# Mutating a minibinder against a Rhodococcus YCII-related protein

The target is a YCII-related domain-containing protein from Rhodococcus.

Target sequence: MPHFLVHYTYSPSTADGRDRVRAEHRDWLREQIAQDRVVTAGPYPDDSGATIVAQGTDEADVRDLFADDPFVRDELVEAIAVQEWKPVLGALA

Starting binder sequence: MRVRIARGNRTFTFTRRGDSLTVAVVERSPDVDRIVRITFTPDPETGALRTTVRRSSVRVEPLQ

Predicted starting complex, target first:
């Protein structure tokens, strides 16, 4: 199944909201990991965003999936970027 | 149970979770995804359906 890099951009104005919703967001990510739709995920150290490695059939499928993230439902993500990617070297290859 | 129907730039996802049904509509554009989620839940006391509608959107950018 193709891999996708998914980037979240965060605004500082939603930091409190993200703190309140983070447990639900992480539970959602764990569900996607169990379903092999997410490989790994993590926020940037400066709290400016996050990267999520996802799997899906195409970009539309991945955008549909991430529409269900509690962070996106609650409008806590300023912008999303979705880029198909092939892990050809390293642990994910 | 989950059923997904895609038509052009819109996808309708029907998800049943317990007694609740959610219909999620995602409309994808080059620069924004618009999401409407409609959830139907029976009131446990009366059995009447409660309906909630949530609208959200997220800006879509190139990777950079």

All structures and outcomes described here come from computation, and none has been measured in the laboratory.

## Mutant 1

What does Glu61 to Arg do in the binder's final loop?

It is predicted to weaken binding, so the starting design remains the running best. Both residues rest against target Ala79 and form a backbone hydrogen bond with target Ile80. These unchanged contacts do not explain the cost of reversing the charge.

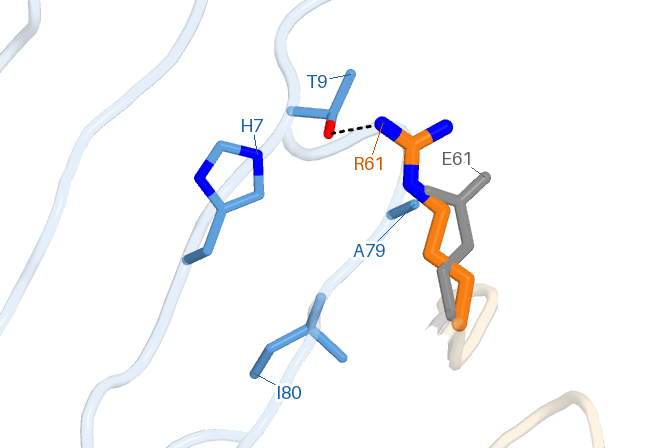
Glu61 to Arg, with the old side chain in gray, the new one in orange, and target His7, Thr9, Ala79 and Ile80 in blue. Here and below, any dashes link polar atoms that lie close in one sampled model; a bond that most other predictions lack is treated as absent in the text.

## Mutant 2

How does Ser56 to Tyr, in the binder's fifth strand, fare?

The mutant is expected to be a stronger binder and becomes the running best. Serine touches target Arg73 and Glu75. Tyrosine keeps both contacts, reaches target Val72 and hydrogen-bonds to the backbone of target Ala67, while a few contacts shift elsewhere. The ring probably covers helix surface that serine is too short to reach.

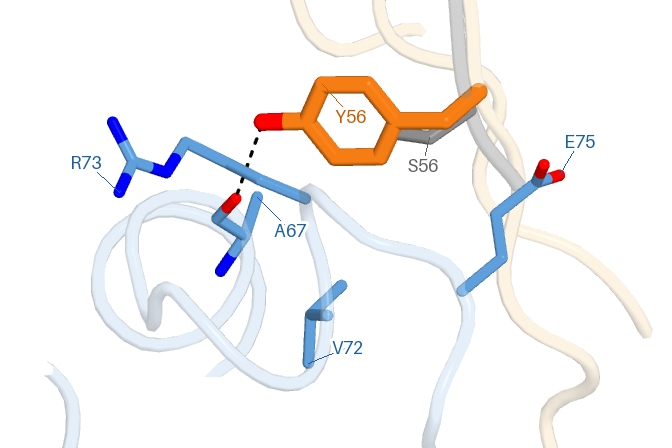
Ser56 to Tyr beside target Ala67, Val72, Arg73 and Glu75.

## Mutant 3

What follows from Glu61 to Asp in the final loop?

The mutation is predicted to be severely damaging and is dropped. Glutamate contacts target Ala79 and Ile80, but with aspartate the binder cannot be placed reliably. Since the charge is unchanged, side-chain length or backbone preference may be what matters.

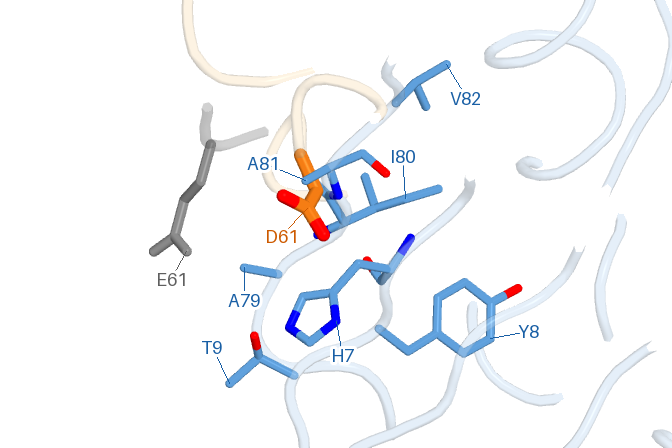
Glu61 to Asp, overlaid on the earlier pose, near target His7, Thr9, Ala79, Ile80 and Ala81.

## Mutant 4

How does the binder respond to Arg4 to His in its first strand?

The change is predicted to be tolerated, without displacing the running best. Arginine forms salt bridges with target Asp61 and Asp64, whereas histidine makes no lasting contact. Binder Val26 meanwhile gains a contact with target Ala67. These two salt bridges appear dispensable.

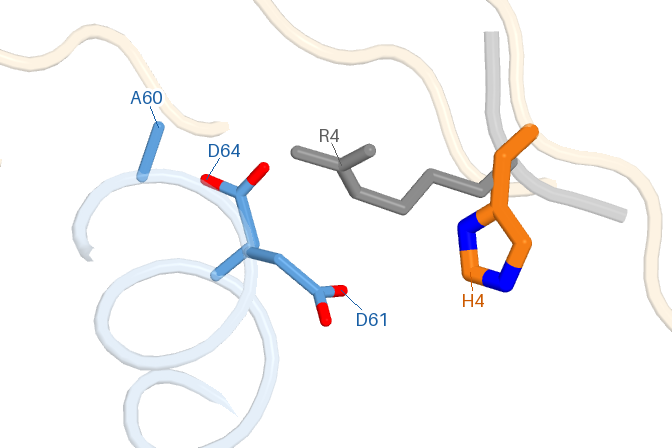
Arg4 to His with target Ala60, Asp61 and Asp64.

## Mutant 5

What happens with Asp33 to Ser in the fourth strand and Arg59 to Ser in the fifth?

Together they are predicted to weaken binding greatly, and neither is kept. In the running best, binder Asp33 pairs with target Arg63, and binder Arg59 with target Glu78. Serine supplies neither charge, and no dependable bound arrangement emerges. This mutant cannot apportion the loss between the two.

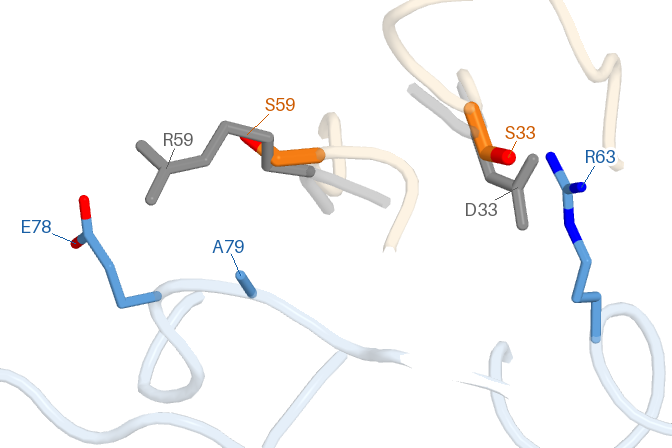
Asp33 to Ser and Arg59 to Ser, overlaid on the earlier pose, with target Arg63, Glu78 and Ala79.

## Mutant 6

What comes of pairing Arg4 to Leu in the first strand with Tyr56 to Phe in the fifth?

This design is expected to be a weaker binder and is set aside. Leu4 gives up the salt bridges to target Asp61 and Asp64. Phe56 still lies against target Val72, Arg73 and Glu75, but lacks the hydroxyl that bonds to the backbone of target Ala67. Because His4 is tolerated, the hydroxyl is a plausible suspect, though neither mutation is tested alone.

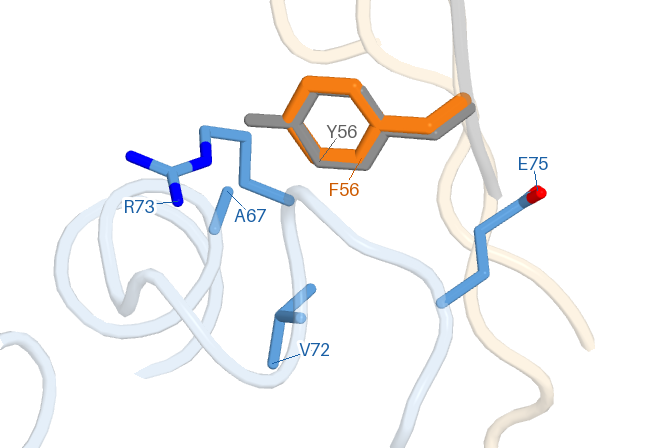
Tyr56 to Phe beside target Ala67, Val72, Arg73 and Glu75.

## Mutant 7

How do Arg4 to Lys in the first strand and Arg54 to Met in the fifth perform together?

The pair is predicted to be advantageous, and both enter the running best. Lys4 keeps only the salt bridge to target Asp61. Met54 lies against target Arg73, giving up a hydrogen bond to that residue's backbone and a salt bridge to target Asp74. Binder Arg37 also leaves the similarly charged target Arg73, and binder Glu61 gains a hydrogen bond to target Thr9. Less crowding of positive charges may help, but neither mutation can take sole credit.

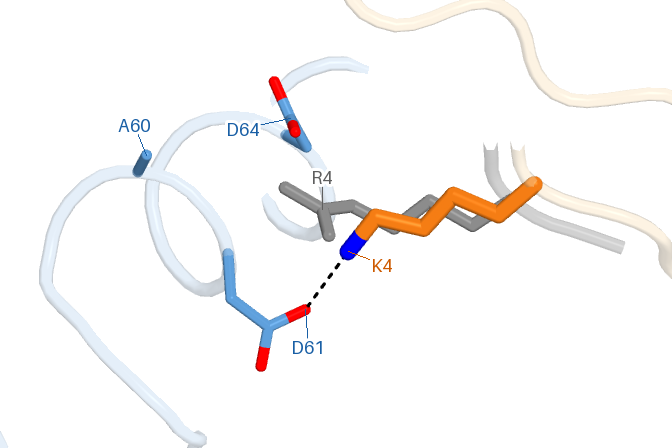
Arg4 to Lys with target Ala60, Asp61 and Asp64.

## Mutant 8

What is the effect of Val58 to Leu in the fifth strand?

Predicted binding is about the same, so valine stays. Both side chains nestle against target Val72, Val77, Ala79 and Ile80. This hydrophobic patch seems to accommodate an extra carbon without rewarding it.

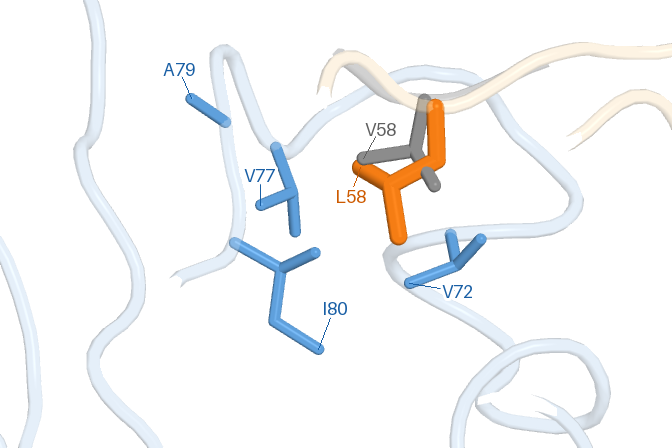
Val58 to Leu among target Val72, Val77, Ala79 and Ile80.

## Mutant 9

What does Arg59 to Gln do in the fifth strand?

It is predicted to weaken binding sharply and is discarded. Arginine forms a salt bridge with target Glu78, touches Ala79 and pairs its backbone with that of Ile80. With glutamine, the binder's position becomes uncertain. Glutamine could make the same backbone bond, so the loss probably reflects arginine's charge or reach.

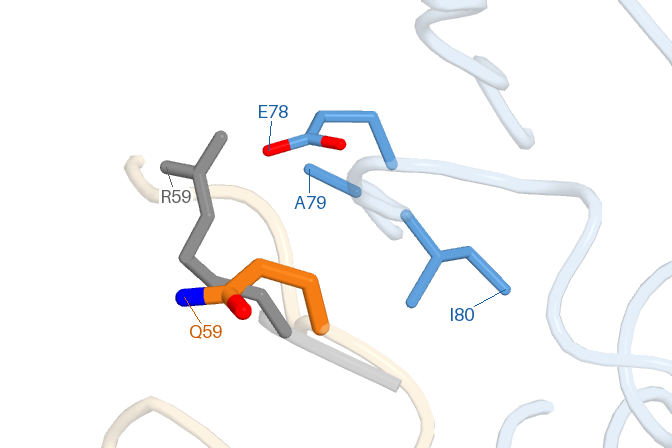
Arg59 to Gln, overlaid on the earlier pose, with target Glu78, Ala79 and Ile80.

## Mutant 10

How does Ser57 to His, in the same strand, turn out?

It is predicted to be tolerated, and the running best is unchanged. Histidine retains the backbone hydrogen bond to target Glu75 and adds one through its side chain. The new bond may do little more than replace one with water.

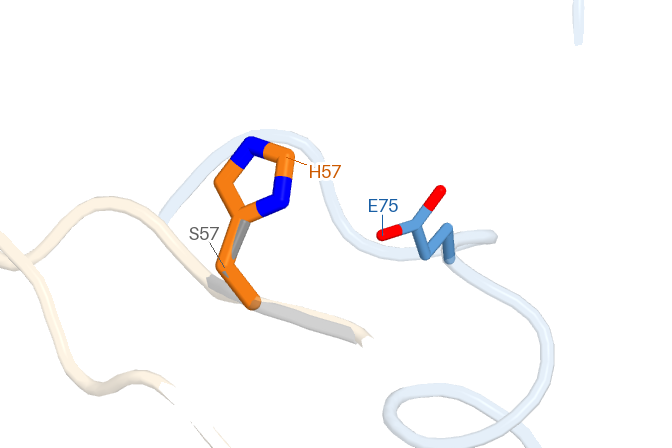
Ser57 to His next to target Glu75.

## Mutant 11

What results from Tyr56 to Ser with Arg59 to Ser, both in the fifth strand?

A much weaker binder is expected, and neither mutation is retained. No trustworthy complex is obtained. The serines remove both the ring that reaches target Ala67 and Val72 and the charge that meets target Glu78. Earlier single mutations suggest that both losses could contribute.

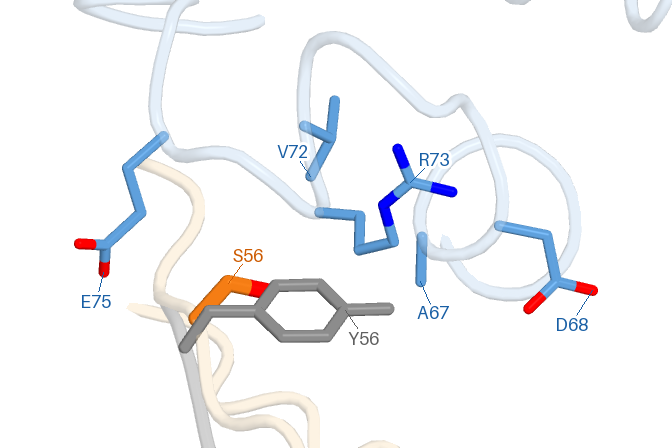
Tyr56 to Ser, overlaid on the earlier pose, with target Ala67, Asp68, Val72, Arg73 and Glu75.

## Mutant 12

What happens with Val60 to Ala in the final loop?

The mutation is predicted to be highly damaging, so valine remains. Valine leans on target Arg63, while the alanine mutant has no well-defined placement. The two lost methyl groups may support that arginine, which also meets binder Asp33, though one contact hardly explains so large an effect.

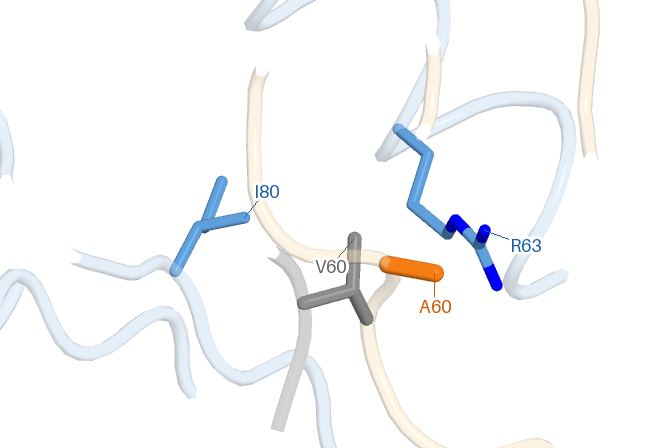
Val60 to Ala, overlaid on the earlier pose, with target Arg63 and Ile80.

## Mutant 13

How do Val58 to Ile and Arg59 to Glu fare as fifth-strand neighbours?

They are predicted to weaken binding greatly and are left behind. The original residues meet the target's hydrophobic patch and Glu78, but the mutant cannot be positioned with confidence. Repulsion between binder Glu59 and target Glu78 is plausible, although isoleucine's share is unknown.

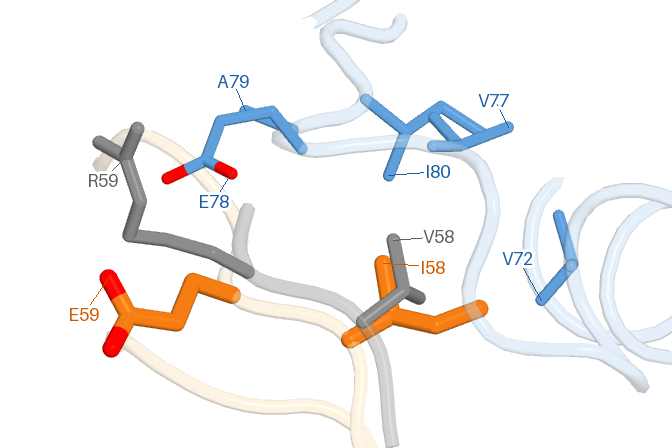
Val58 to Ile and Arg59 to Glu, overlaid on the earlier pose, with target Val72, Val77, Glu78, Ala79 and Ile80.

## Mutant 14

What follows from Asp19 to Glu in a binder loop?

The change is predicted to be neutral and is not adopted. Neither residue makes steady contact with the target, which probably explains the indifference.

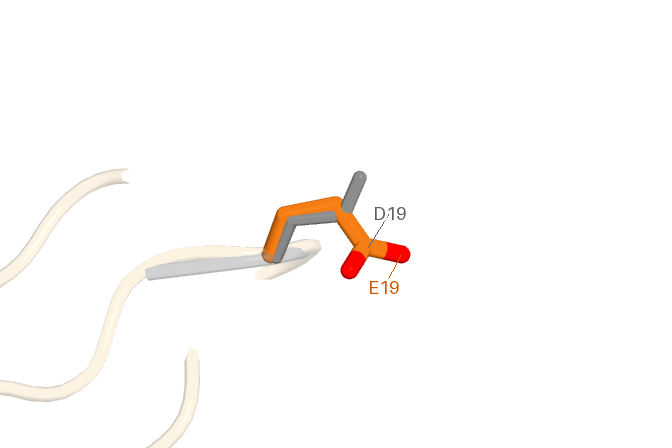
Asp19 to Glu, with no target residue near enough to draw.

## Mutant 15

What is the effect of Ala24 to Leu in the third strand?

It is predicted to strengthen binding, and Leu24 joins the running best. Alanine has no lasting contact, whereas leucine reaches Ala67 and Asp68 on a target helix, probably filling a gap. Elsewhere, binder Arg2 gains a hydrogen bond to target Gln35, Lys4 a salt bridge to target Asp64, and Arg37 a contact with target Arg73.

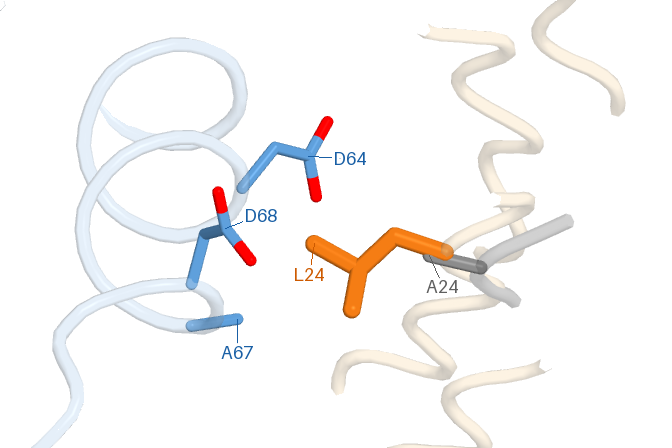
Ala24 to Leu with target Asp64, Ala67 and Asp68.

## Mutant 16

How does the binder respond to Asp33 to Asn in its fourth strand?

The mutant is expected to be a far weaker binder, so aspartate stays. The salt bridge to target Arg63 disappears, and asparagine finds no stable partner on the target. The binder shifts, and its Lys4 loses the bridge to target Asp64. Since the two side chains are similar in size, the negative charge is probably what counts.

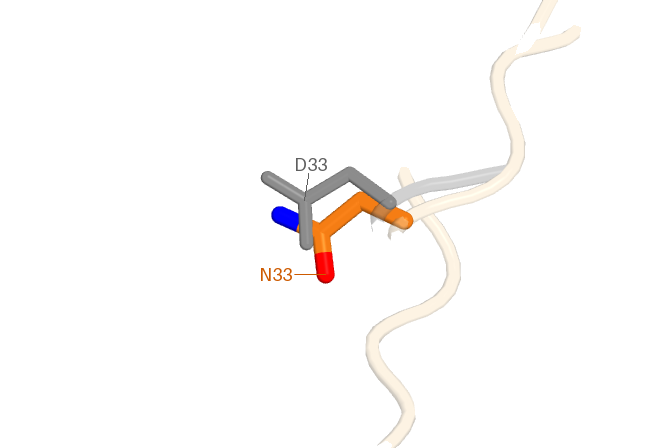
Asp33 to Asn, with the old binder overlaid on the new pose and no target residue near enough to draw.

## Mutant 17

What comes of Met54 to Glu with Tyr56 to His in the fifth strand?

The combination is predicted to be very damaging and is not kept. Glu54 only grazes target Arg73 despite their opposite charges. His56 still touches target Val72, Arg73 and Glu75 but loses the bond to target Ala67, and binder Ser57 loses its backbone bond to target Glu75. Either mutation, or both, could be responsible.

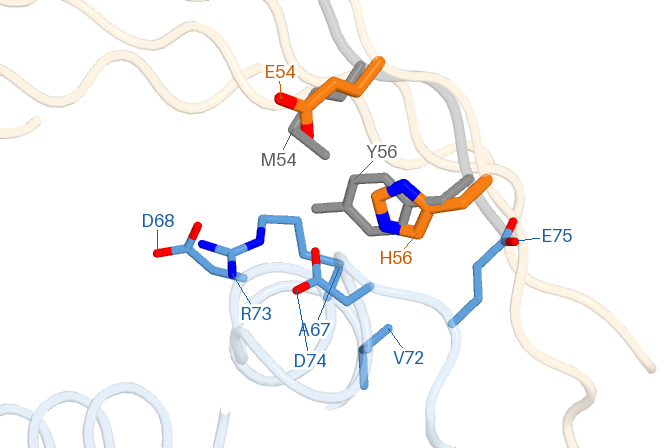
Met54 to Glu and Tyr56 to His with target Ala67, Asp68, Val72, Arg73, Asp74 and Glu75.

## What this target wants from a binder

The best design is mutant 15, which carries Arg4 to Lys, Ala24 to Leu, Arg54 to Met and Ser56 to Tyr. Its interface is modelled with confidence, and it is expected to be a much stronger binder than the starting design.

Final binder sequence: MRVKIARGNRTFTFTRRGDSLTVLVVERSPDVDRIVRITFTPDPETGALRTTVMRYSVRVEPLQ

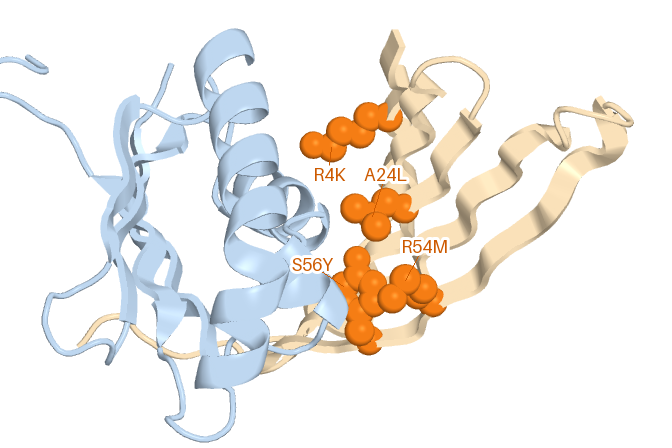
The final complex, with the target in pale blue, the binder in pale orange and the mutated side chains as orange spheres.

The predictions favor two complementary charges: binder Asp33 facing target Arg63, and binder Arg59 facing target Glu78. Nearby, they prefer valine to alanine at binder position 60, and glutamate to arginine or aspartate at 61, where the backbone bonds to target Ile80. Either valine or leucine at 58 suits the target's hydrophobic patch.

Against the target's helices, they favor side chains large enough to reach the surface: leucine at binder position 24 and tyrosine, with its ring and hydroxyl, at 56. Met54 and Lys4 are favored as a pair, while the single mutations tried at 4, 19 and 57 make little difference.

The predictions argue against neutralizing binder Asp33 or Arg59, shortening Val60 or Glu61, and replacing Tyr56, although its phenylalanine and histidine replacements appear only alongside other mutations.